How does a nanobody grip a surface made mostly of β-strands, where aromatic and aliphatic side chains lie among lysines and glutamates? It has to cover the oily parts closely without stranding the charges beside them. The target here is a DUF3718 domain-containing protein from Limnobaculum. All structures and binding outcomes below come from computation, not measurement.

Target sequence: MRAMKIFLMLGALSCSAGAMATSVEQSCLDYGKKMMKNNPDMVALLKQAKIDSSSVIIERFEGKVGKQPVSTEVTAKINSAQEKLGAIFCLVNNDSPLYFHYFSVEE

Starting nanobody: QVQLQESGGGLVQAGGSLRLSCAASGSISSNGLVGWYRQAPGKQRELVAVIVRSATIYADSVKGRFTISRDNAKNTVYLQMDSLRPEDTAVYYCNALYRGSDVDFYWGQGTQVTVSS

Folding the sequences together gives this model.
Amino acid sequence: MRAMKIFLMLGALSCSAGAMATSVEQSCLDYGKKMMKNNPDMVALLKQAKIDSSSVIIERFEGKVGKQPVSTEVTAKINSAQEKLGAIFCLVNNDSPLYFHYFSVEE
Amino acid sequence: QVQLQESGGGLVQAGGSLRLSCAASGSISSNGLVGWYRQAPGKQRELVAVIVRSATIYADSVKGRFTISRDNAKNTVYLQMDSLRPEDTAVYYCNALYRGSDVDFYWGQGTQVTVSS
Repeated sequence: MRAMKIFLMLGALSCSAGAMATSVEQSCLDYGKKMMKNNPDMVALLKQAKIDSSSVIIERFEGKVGKQPVSTEVTAKINSAQEKLGAIFCLVNNDSPLYFHYFSVEE
Repeated sequence: QVQLQESGGGLVQAGGSLRLSCAASGSISSNGLVGWYRQAPGKQRELVAVIVRSATIYADSVKGRFTISRDNAKNTVYLQMDSLRPEDTAVYYCNALYRGSDVDFYWGQGTQVTVSS
């Protein structure tokens, strides 16, 4: 019976589990990895990428991708541990990215 | 340091046309991103049109009336605005991705567009 109280104290970790919802900019990057699945070099690059949180721009956009509505535009810079990698742009419907584009540093 | 300058705003009657320009002091890559945004009084800023490489994307409220285009030789992006309506009244801003050894986003200072009924 005392072990149950100890588990309840440790259960505060499960209740306070800081599993944060993925940010919209991270969702864009993850969507980009999925969209580039047929380009292994690009997927490897995007997997190394970290979003520069201070560079994130989130703006209203009421438009369409094909026939699907979008409500939000997202841009952000991305870096690896060693170098700048460029930037990402995406169009989002609520929390669902529908369009992704990557911009390299050297193009 | 890249600087952006919007021009071409002004007062125009409904149904009229204006052409906005976004000129960069440094080179904007032909593959770069340029967006036109607007903010009306008391409203949130919104993306109106974007050119990404050769692809163009428009907000529904302006589709068929506005045209974004790029002249890489002049480092300039244009927004041709036709069939203007009073609800198009806003400050218009350009935002450009400068591509070189250092990738940055730059905002212009804005240009006022006023459409009278």

Residues are numbered sequentially along each chain, with no antibody numbering scheme. Each round makes one or more swaps in the best design so far, called the parent, and is compared with it.

Round 1. In CDR1, the binder's Leu33 rests against the target's Phe89 and Phe103. Can L33F be ordered without fear of losing binding?

Result: Yes, predicted binding improves greatly, and this becomes the parent. Phe33 keeps both aromatic partners and also reaches the target's Thr75, although the binder's Arg99 loses a hydrogen bond to Ser104. The broader ring probably covers this aromatic patch more fully.

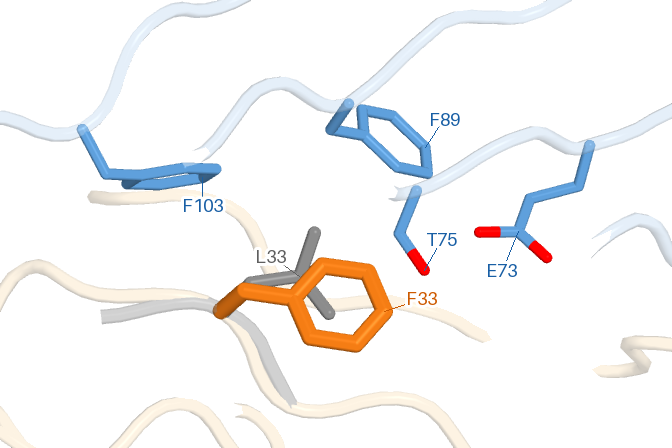
L33F beside target Thr75, Phe89 and Phe103, with the old side chain gray, the new one orange and target residues blue. Each close-up shows one of several predicted models, with close polar atoms joined by dashes; the text counts only contacts that most of the models share.

Round 2. In CDR3, Arg99 hydrogen-bonds to the target's Ser104 backbone and forms a salt bridge with its Glu107, while Val103 lies against the target's Gly86 and Val105. What is the verdict on R99H/V103L?

Result: Unfavorable, with weaker binding predicted. Leu103 keeps the same partners, while His99 shifts to the target's Val105 backbone and Glu106. The Glu107 salt bridge goes, as does one between the binder's Asp102 and the target's Lys77. Lost charge pairing may explain the drop, but neither swap is isolated.

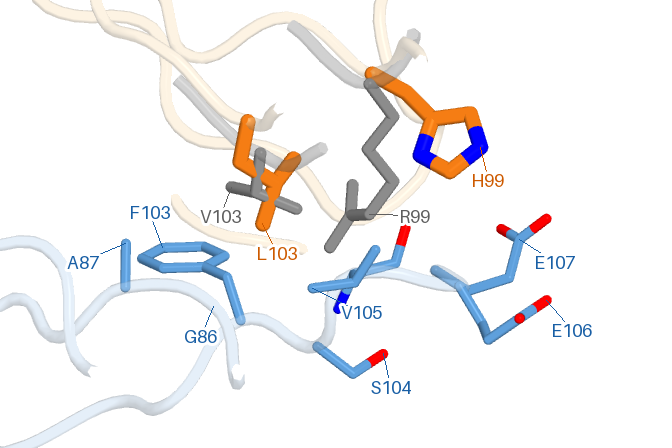
R99H/V103L near target Gly86, Ser104, Val105, Glu106 and Glu107.

Round 3. The binder's Val103 sits on the target's Gly86 and Val105. Is V103N likely to hurt the interaction?

Result: Yes, the prediction is far worse and offers no reliable placement of the binder. A polar amide is probably a poor substitute for hydrocarbon on this nonpolar spot.

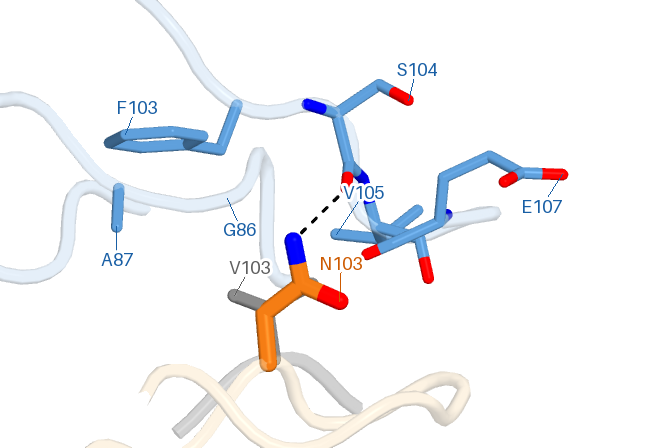
V103N near target Gly86, Ala87 and Val105.

Round 4. Arg53 in CDR2 leans on the target's His101, and Phe105 in CDR3 covers its Thr75 and Ala87. Is R53N/F105Y safe to order?

Result: No, binding is expected to drop. Asn53 has no lasting contact, and Tyr105 keeps Thr75 but trades Ala87 for the target's Ile57. Small gains elsewhere, including the binder's Leu97 reaching Ala87, do not compensate. Either the shortened side chain or the added hydroxyl could be responsible.

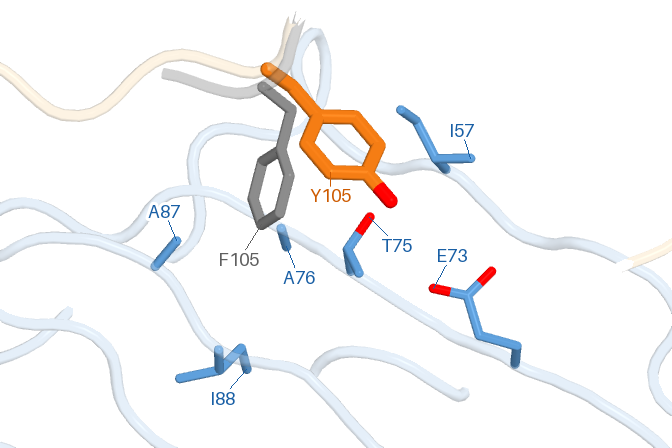
F105Y near target Ile57, Thr75 and Ala87.

Round 5. Val50 in CDR2 touches the target's Phe89. What is the verdict on V50Y?

Result: Strongly unfavorable, as predicted binding falls sharply and the binder's position becomes uncertain. The binder's Phe33 and Val52 also meet Phe89, so there may be no room for another ring.

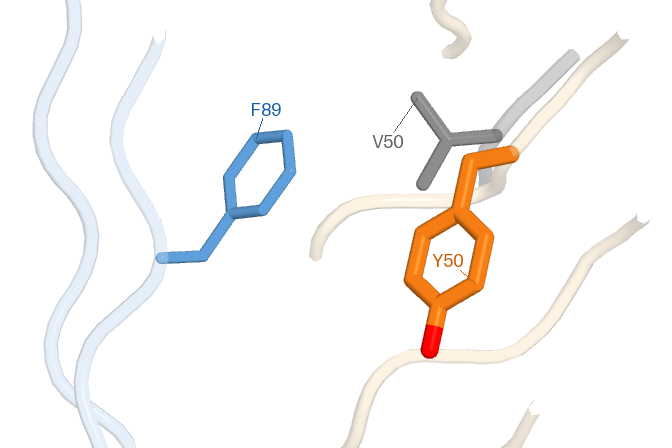
V50Y overlaid on the parent's pose, beside target Phe89.

Round 6. Asp102 in CDR3 forms salt bridges with the target's Lys77 and Lys84. Would D102L harm the interaction?

Result: Yes, the predicted harm is large. Leu102 settles against the target's Ala76, Lys77 and Ala87, with a backbone hydrogen bond to Lys77. The salt bridges vanish, the binder's Val103 leaves its partners, and Arg99 lets go of the target's Ser104 backbone. The carboxylate seems to help hold the whole loop in place.

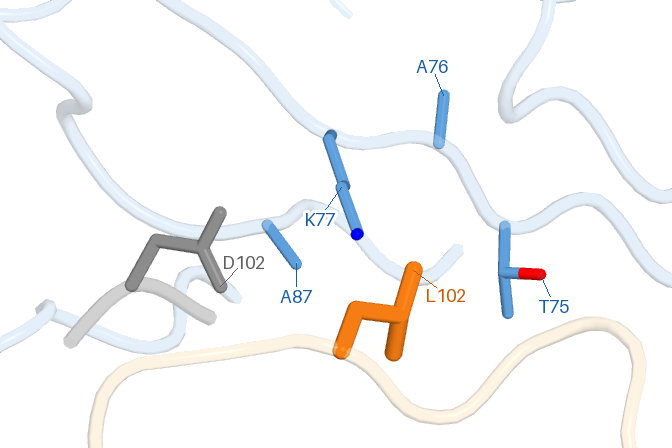
D102L near target Ala76, Lys77 and Ala87, with the parent overlaid on the new pose.

Round 7. The binder's Arg99 engages the target's Ser104 backbone and Glu107. Can R99K be ordered without risking binding?

Result: No, binding is predicted to fall steeply, and no dependable pose emerges. Lysine keeps the charge, so arginine's reach and its flat array of hydrogen-bond donors probably matter too.

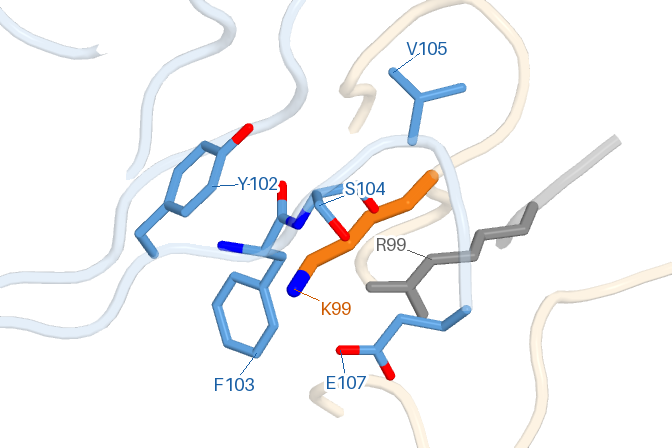
R99K overlaid on the parent's pose, near target Ser104 and Glu107.

Round 8. Tyr98 in CDR3 makes no consistent contact with the target. What is the verdict on Y98D?

Result: Strongly unfavorable, with much weaker binding expected. Asp98 makes no lasting contact either, but the binder's Asp102 loses its salt bridge to the target's Lys77. The contacts hardly explain so large a drop; the tyrosine may support the loop's shape.

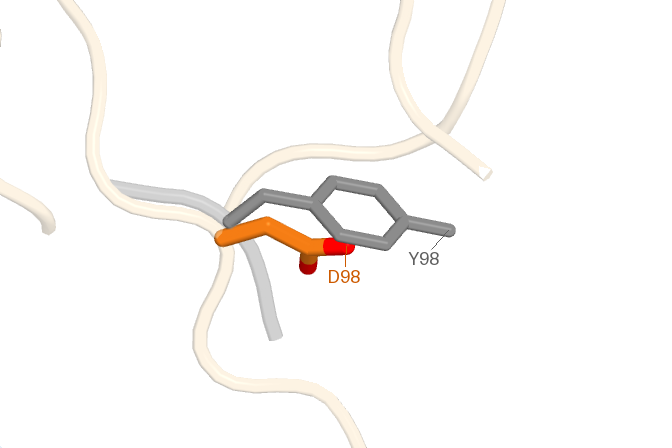
Y98D, with no target residue close enough to be drawn.

Round 9. Asn95, at the base of CDR3, stays clear of the target, while Asp102 pairs with the target's Lys77 and Lys84. Is N95S/D102Q likely to hurt?

Result: Yes, predicted binding is far weaker. Ser95 also stays clear, and Gln102 only grazes Lys84, with both salt bridges gone. This fits the need for negative charge suggested by round 6, though N95S may contribute.

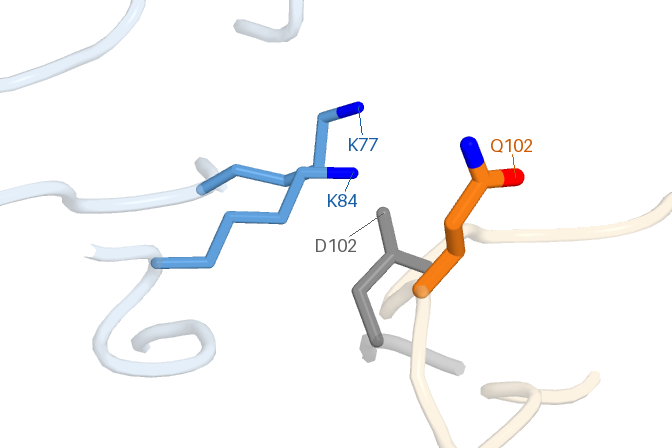
D102Q near target Lys77 and Lys84.

Round 10. The binder's Phe105 lies over the target's Thr75 and Ala87. Can F105H be ordered safely?

Result: No, a large loss of binding is predicted, and the model cannot place the binder with confidence. A smaller, more polar ring probably covers these methyl-bearing residues poorly.

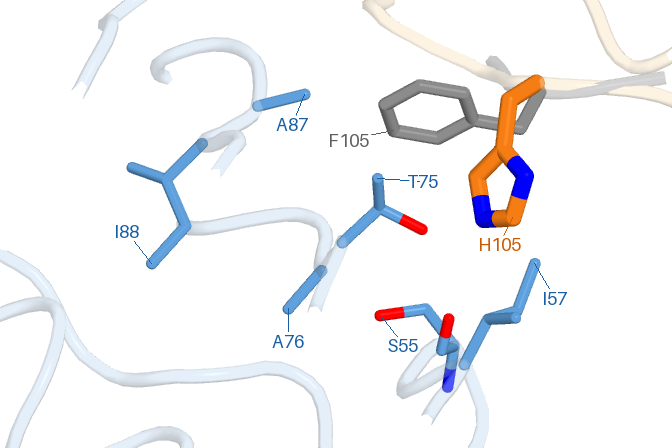
F105H overlaid on the parent's pose, near target Ile57, Thr75 and Ala87.

Round 11. Ile57 in the binder's CDR2 nestles against the target's Phe61, Leu91 and Tyr99. What is the verdict on I57F?

Result: Strongly favorable, with much tighter binding predicted, so I57F joins L33F in the parent. Phe57 has the same partners, and the binder's Arg53 gains a hydrogen bond to the target's His101. A large nonpolar ring likely fills this hydrophobic cluster better.

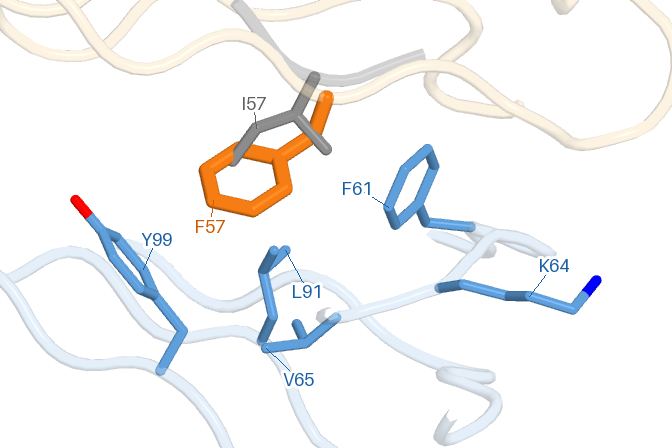
I57F among target Phe61, Leu91 and Tyr99.

Round 12. The binder's Phe33 touches the target's Thr75, Phe89 and Phe103, and its Val50 shares Phe89. Would F33M/V50W hurt the interaction?

Result: Yes, the prediction is far worse, with no trustworthy pose. Tryptophan may crowd position 50, as tyrosine seemed to, and methionine removes a helpful ring. Their effects cannot be separated here.

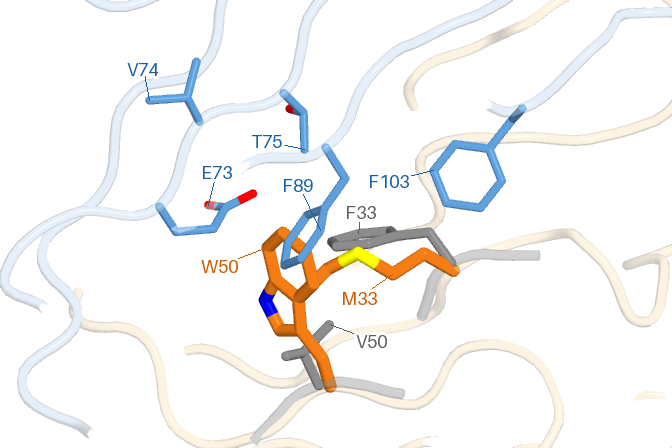
F33M/V50W overlaid on the parent's pose, near target Thr75, Phe89 and Phe103.

Round 13. Ala55 in CDR2 just brushes the target's Tyr99. Can A55V be ordered without losing binding?

Result: Yes, predicted binding holds steady, and the parent is kept. Val55 makes the same glancing contact, so its extra carbons probably bury little at this edge of the interface.

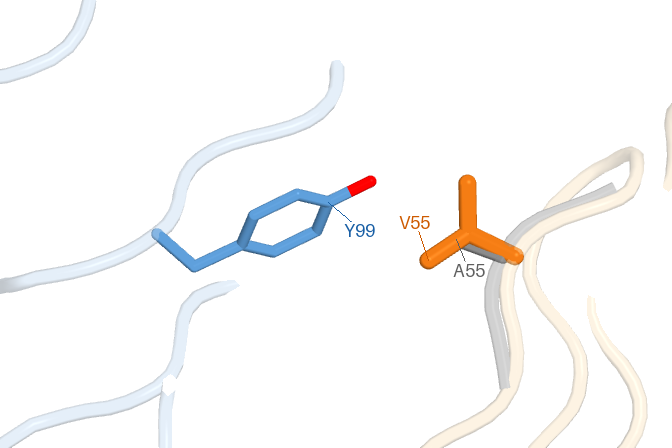
A55V beside target Tyr99.

Round 14. The binder's Phe57 sits among the target's Phe61, Leu91 and Tyr99. What is the verdict on F57Y?

Result: Unfavorable, with weaker binding expected. Tyr57 keeps those neighbors, while the binder's Arg53 loses a salt bridge to the target's Glu107. The hydroxyl may be costly to accommodate in such oily surroundings.

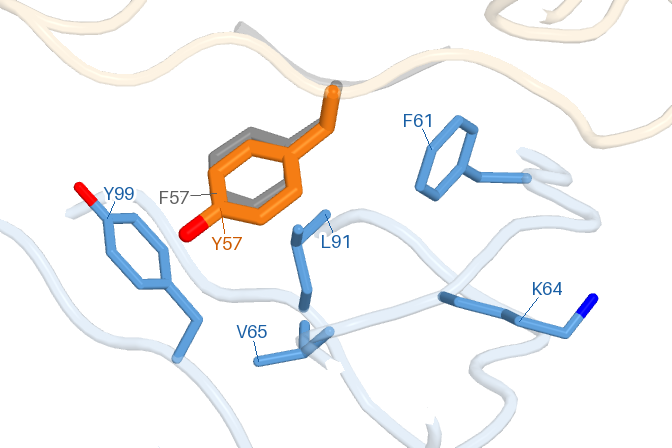
F57Y among target Phe61, Leu91 and Tyr99.

Round 15. Gly32 in CDR1 skims the target's Phe103, and Leu97 in CDR3 presses against that same ring. Is G32L/L97I likely to hurt?

Result: Yes, predicted binding drops sharply and the pose is left in doubt. Leucine may crowd the glycine's place or restrict its backbone, and isoleucine's branching may fit badly. Neither swap can be singled out.

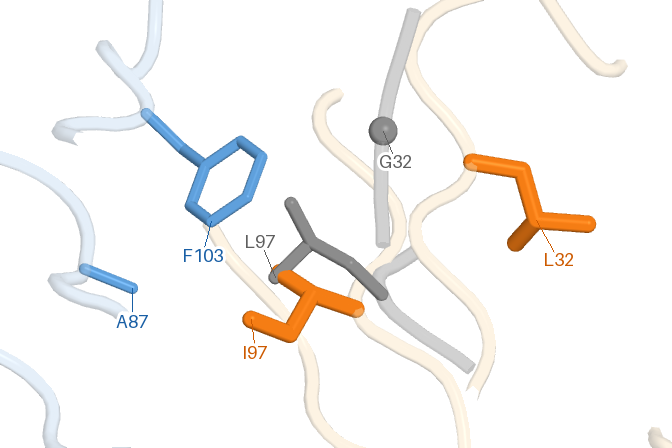
G32L/L97I overlaid on the parent's pose, near target Ala87 and Phe103.

Round 16. The binder's Phe57 again starts against the target's Phe61, Leu91 and Tyr99. Is F57K safe to order?

Result: No, binding is expected to be far weaker, and no convincing complex forms in the model. Lysine puts a charge into a hydrophobic cluster, near the target's own Lys64. Together with isoleucine and tyrosine, it suggests that this position favors both bulk and nonpolar character.

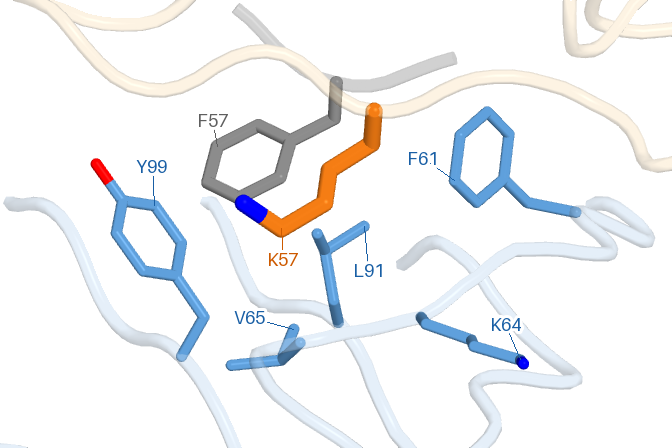
F57K near target Phe61, Lys64, Leu91 and Tyr99.

Round 17. The binder's Leu97 rests on the target's Phe103. What is the verdict on L97G?

Result: Indifferent, with no real change predicted, so the parent stays. Gly97 no longer holds a contact. The binder also loses the Arg53 hydrogen bond to the target's His101, the Arg99 packing against Glu107 and the Trp107 contact with the target's Ile57. The contacts do not explain why these losses cost so little.

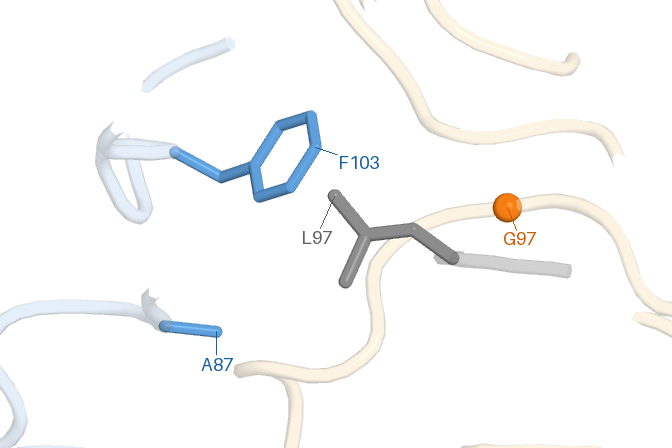
L97G near target Ala87 and Phe103.

Round 18. The binder's Arg53 packs against and hydrogen-bonds to the target's His101 and pairs with its Glu107, while Ser101 in CDR3 has no regular partner. Would R53D/S101R harm the interaction?

Result: No, it is predicted to help, and both swaps pass into the parent. Asp53 still touches His101 but gives up the hydrogen bond and salt bridge. Arg101 lightly meets the target's Val105 and Glu106, and the binder's Gly100 gains a backbone-to-backbone hydrogen bond with Glu106. CDR3 may sit better along this acidic stretch, but neither swap can take the credit alone.

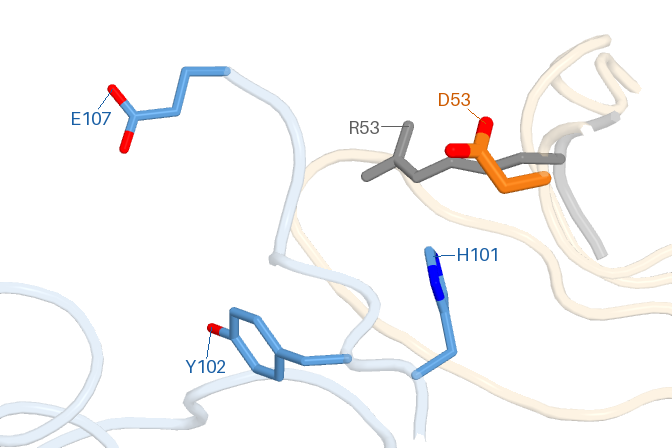
R53D near target His101, Tyr102 and Glu107.

Round 19. Asp104 in CDR3 forms a salt bridge with the target's Lys77. Can D104V be ordered without losing binding?

Result: Yes, predicted binding is about the same, and the swap is not carried forward. Val104 makes no lasting contact, but the binder's Asp102 picks up Lys77, which may offset the loss. Its Arg99 and Arg101 also gain hydrogen bonds to the target's Ser104 and Glu106, respectively.

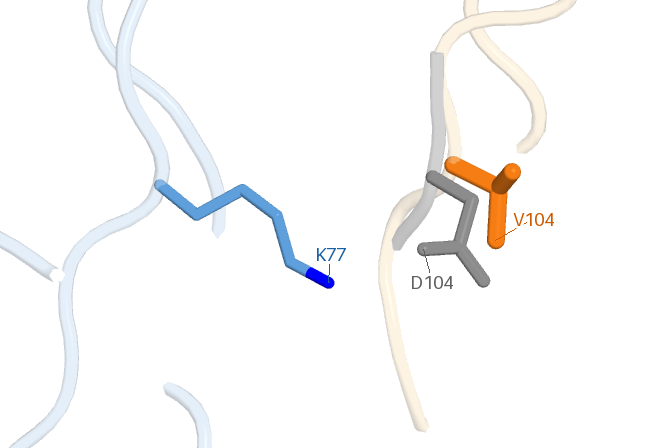
D104V beside target Lys77.

The best design is the one from round 18, carrying L33F/R53D/I57F/S101R. It has a confidently modelled interface and is predicted to bind far better than the start.

Final nanobody: QVQLQESGGGLVQAGGSLRLSCAASGSISSNGFVGWYRQAPGKQRELVAVIVDSATFYADSVKGRFTISRDNAKNTVYLQMDSLRPEDTAVYYCNALYRGRDVDFYWGQGTQVTVSS

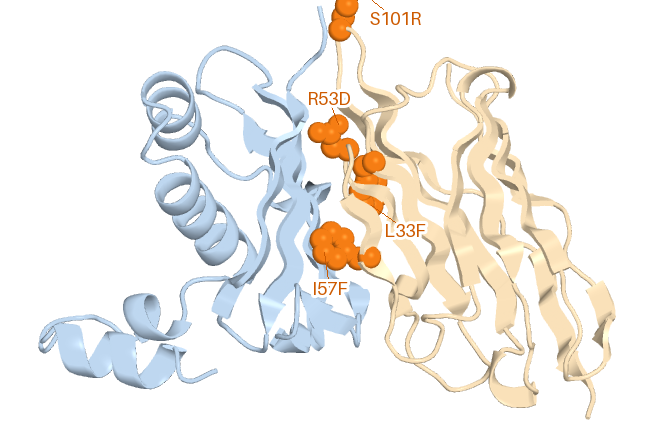
The final complex, with the target pale blue, the binder pale orange and side chains that differ from the start shown as orange spheres.

What does this target want from a binder? The predictions favor phenylalanine at binder position 33, over the target's Phe89 and Phe103, and at position 57, against its Phe61, Leu91 and Tyr99. Beside them, a compact valine suits position 50.

In CDR3, they favor Arg99 toward the target's Ser104 and nearby glutamates, Asp102 toward its lysines, nonpolar Val103 on its Gly86 and Val105, and Phe105 over its Thr75 and Ala87. The binder's Asp53 and Arg101 are supported only as a pair. Framework residues Tyr37, Arg45, Glu46, Leu47 and Asp60 engage the target from Glu59 to Lys64 and at Glu73, but were never varied. Binder positions 55, 97 and 104 each tolerate the one swap tried alone there.

The predictions argue against large rings at binder position 50, polar or charged groups at 57, 103 and 105, and removing the charge at 102. They also caution against treating lysine as a stand-in for Arg99, or assuming that Tyr98 is free to change because it does not touch the target.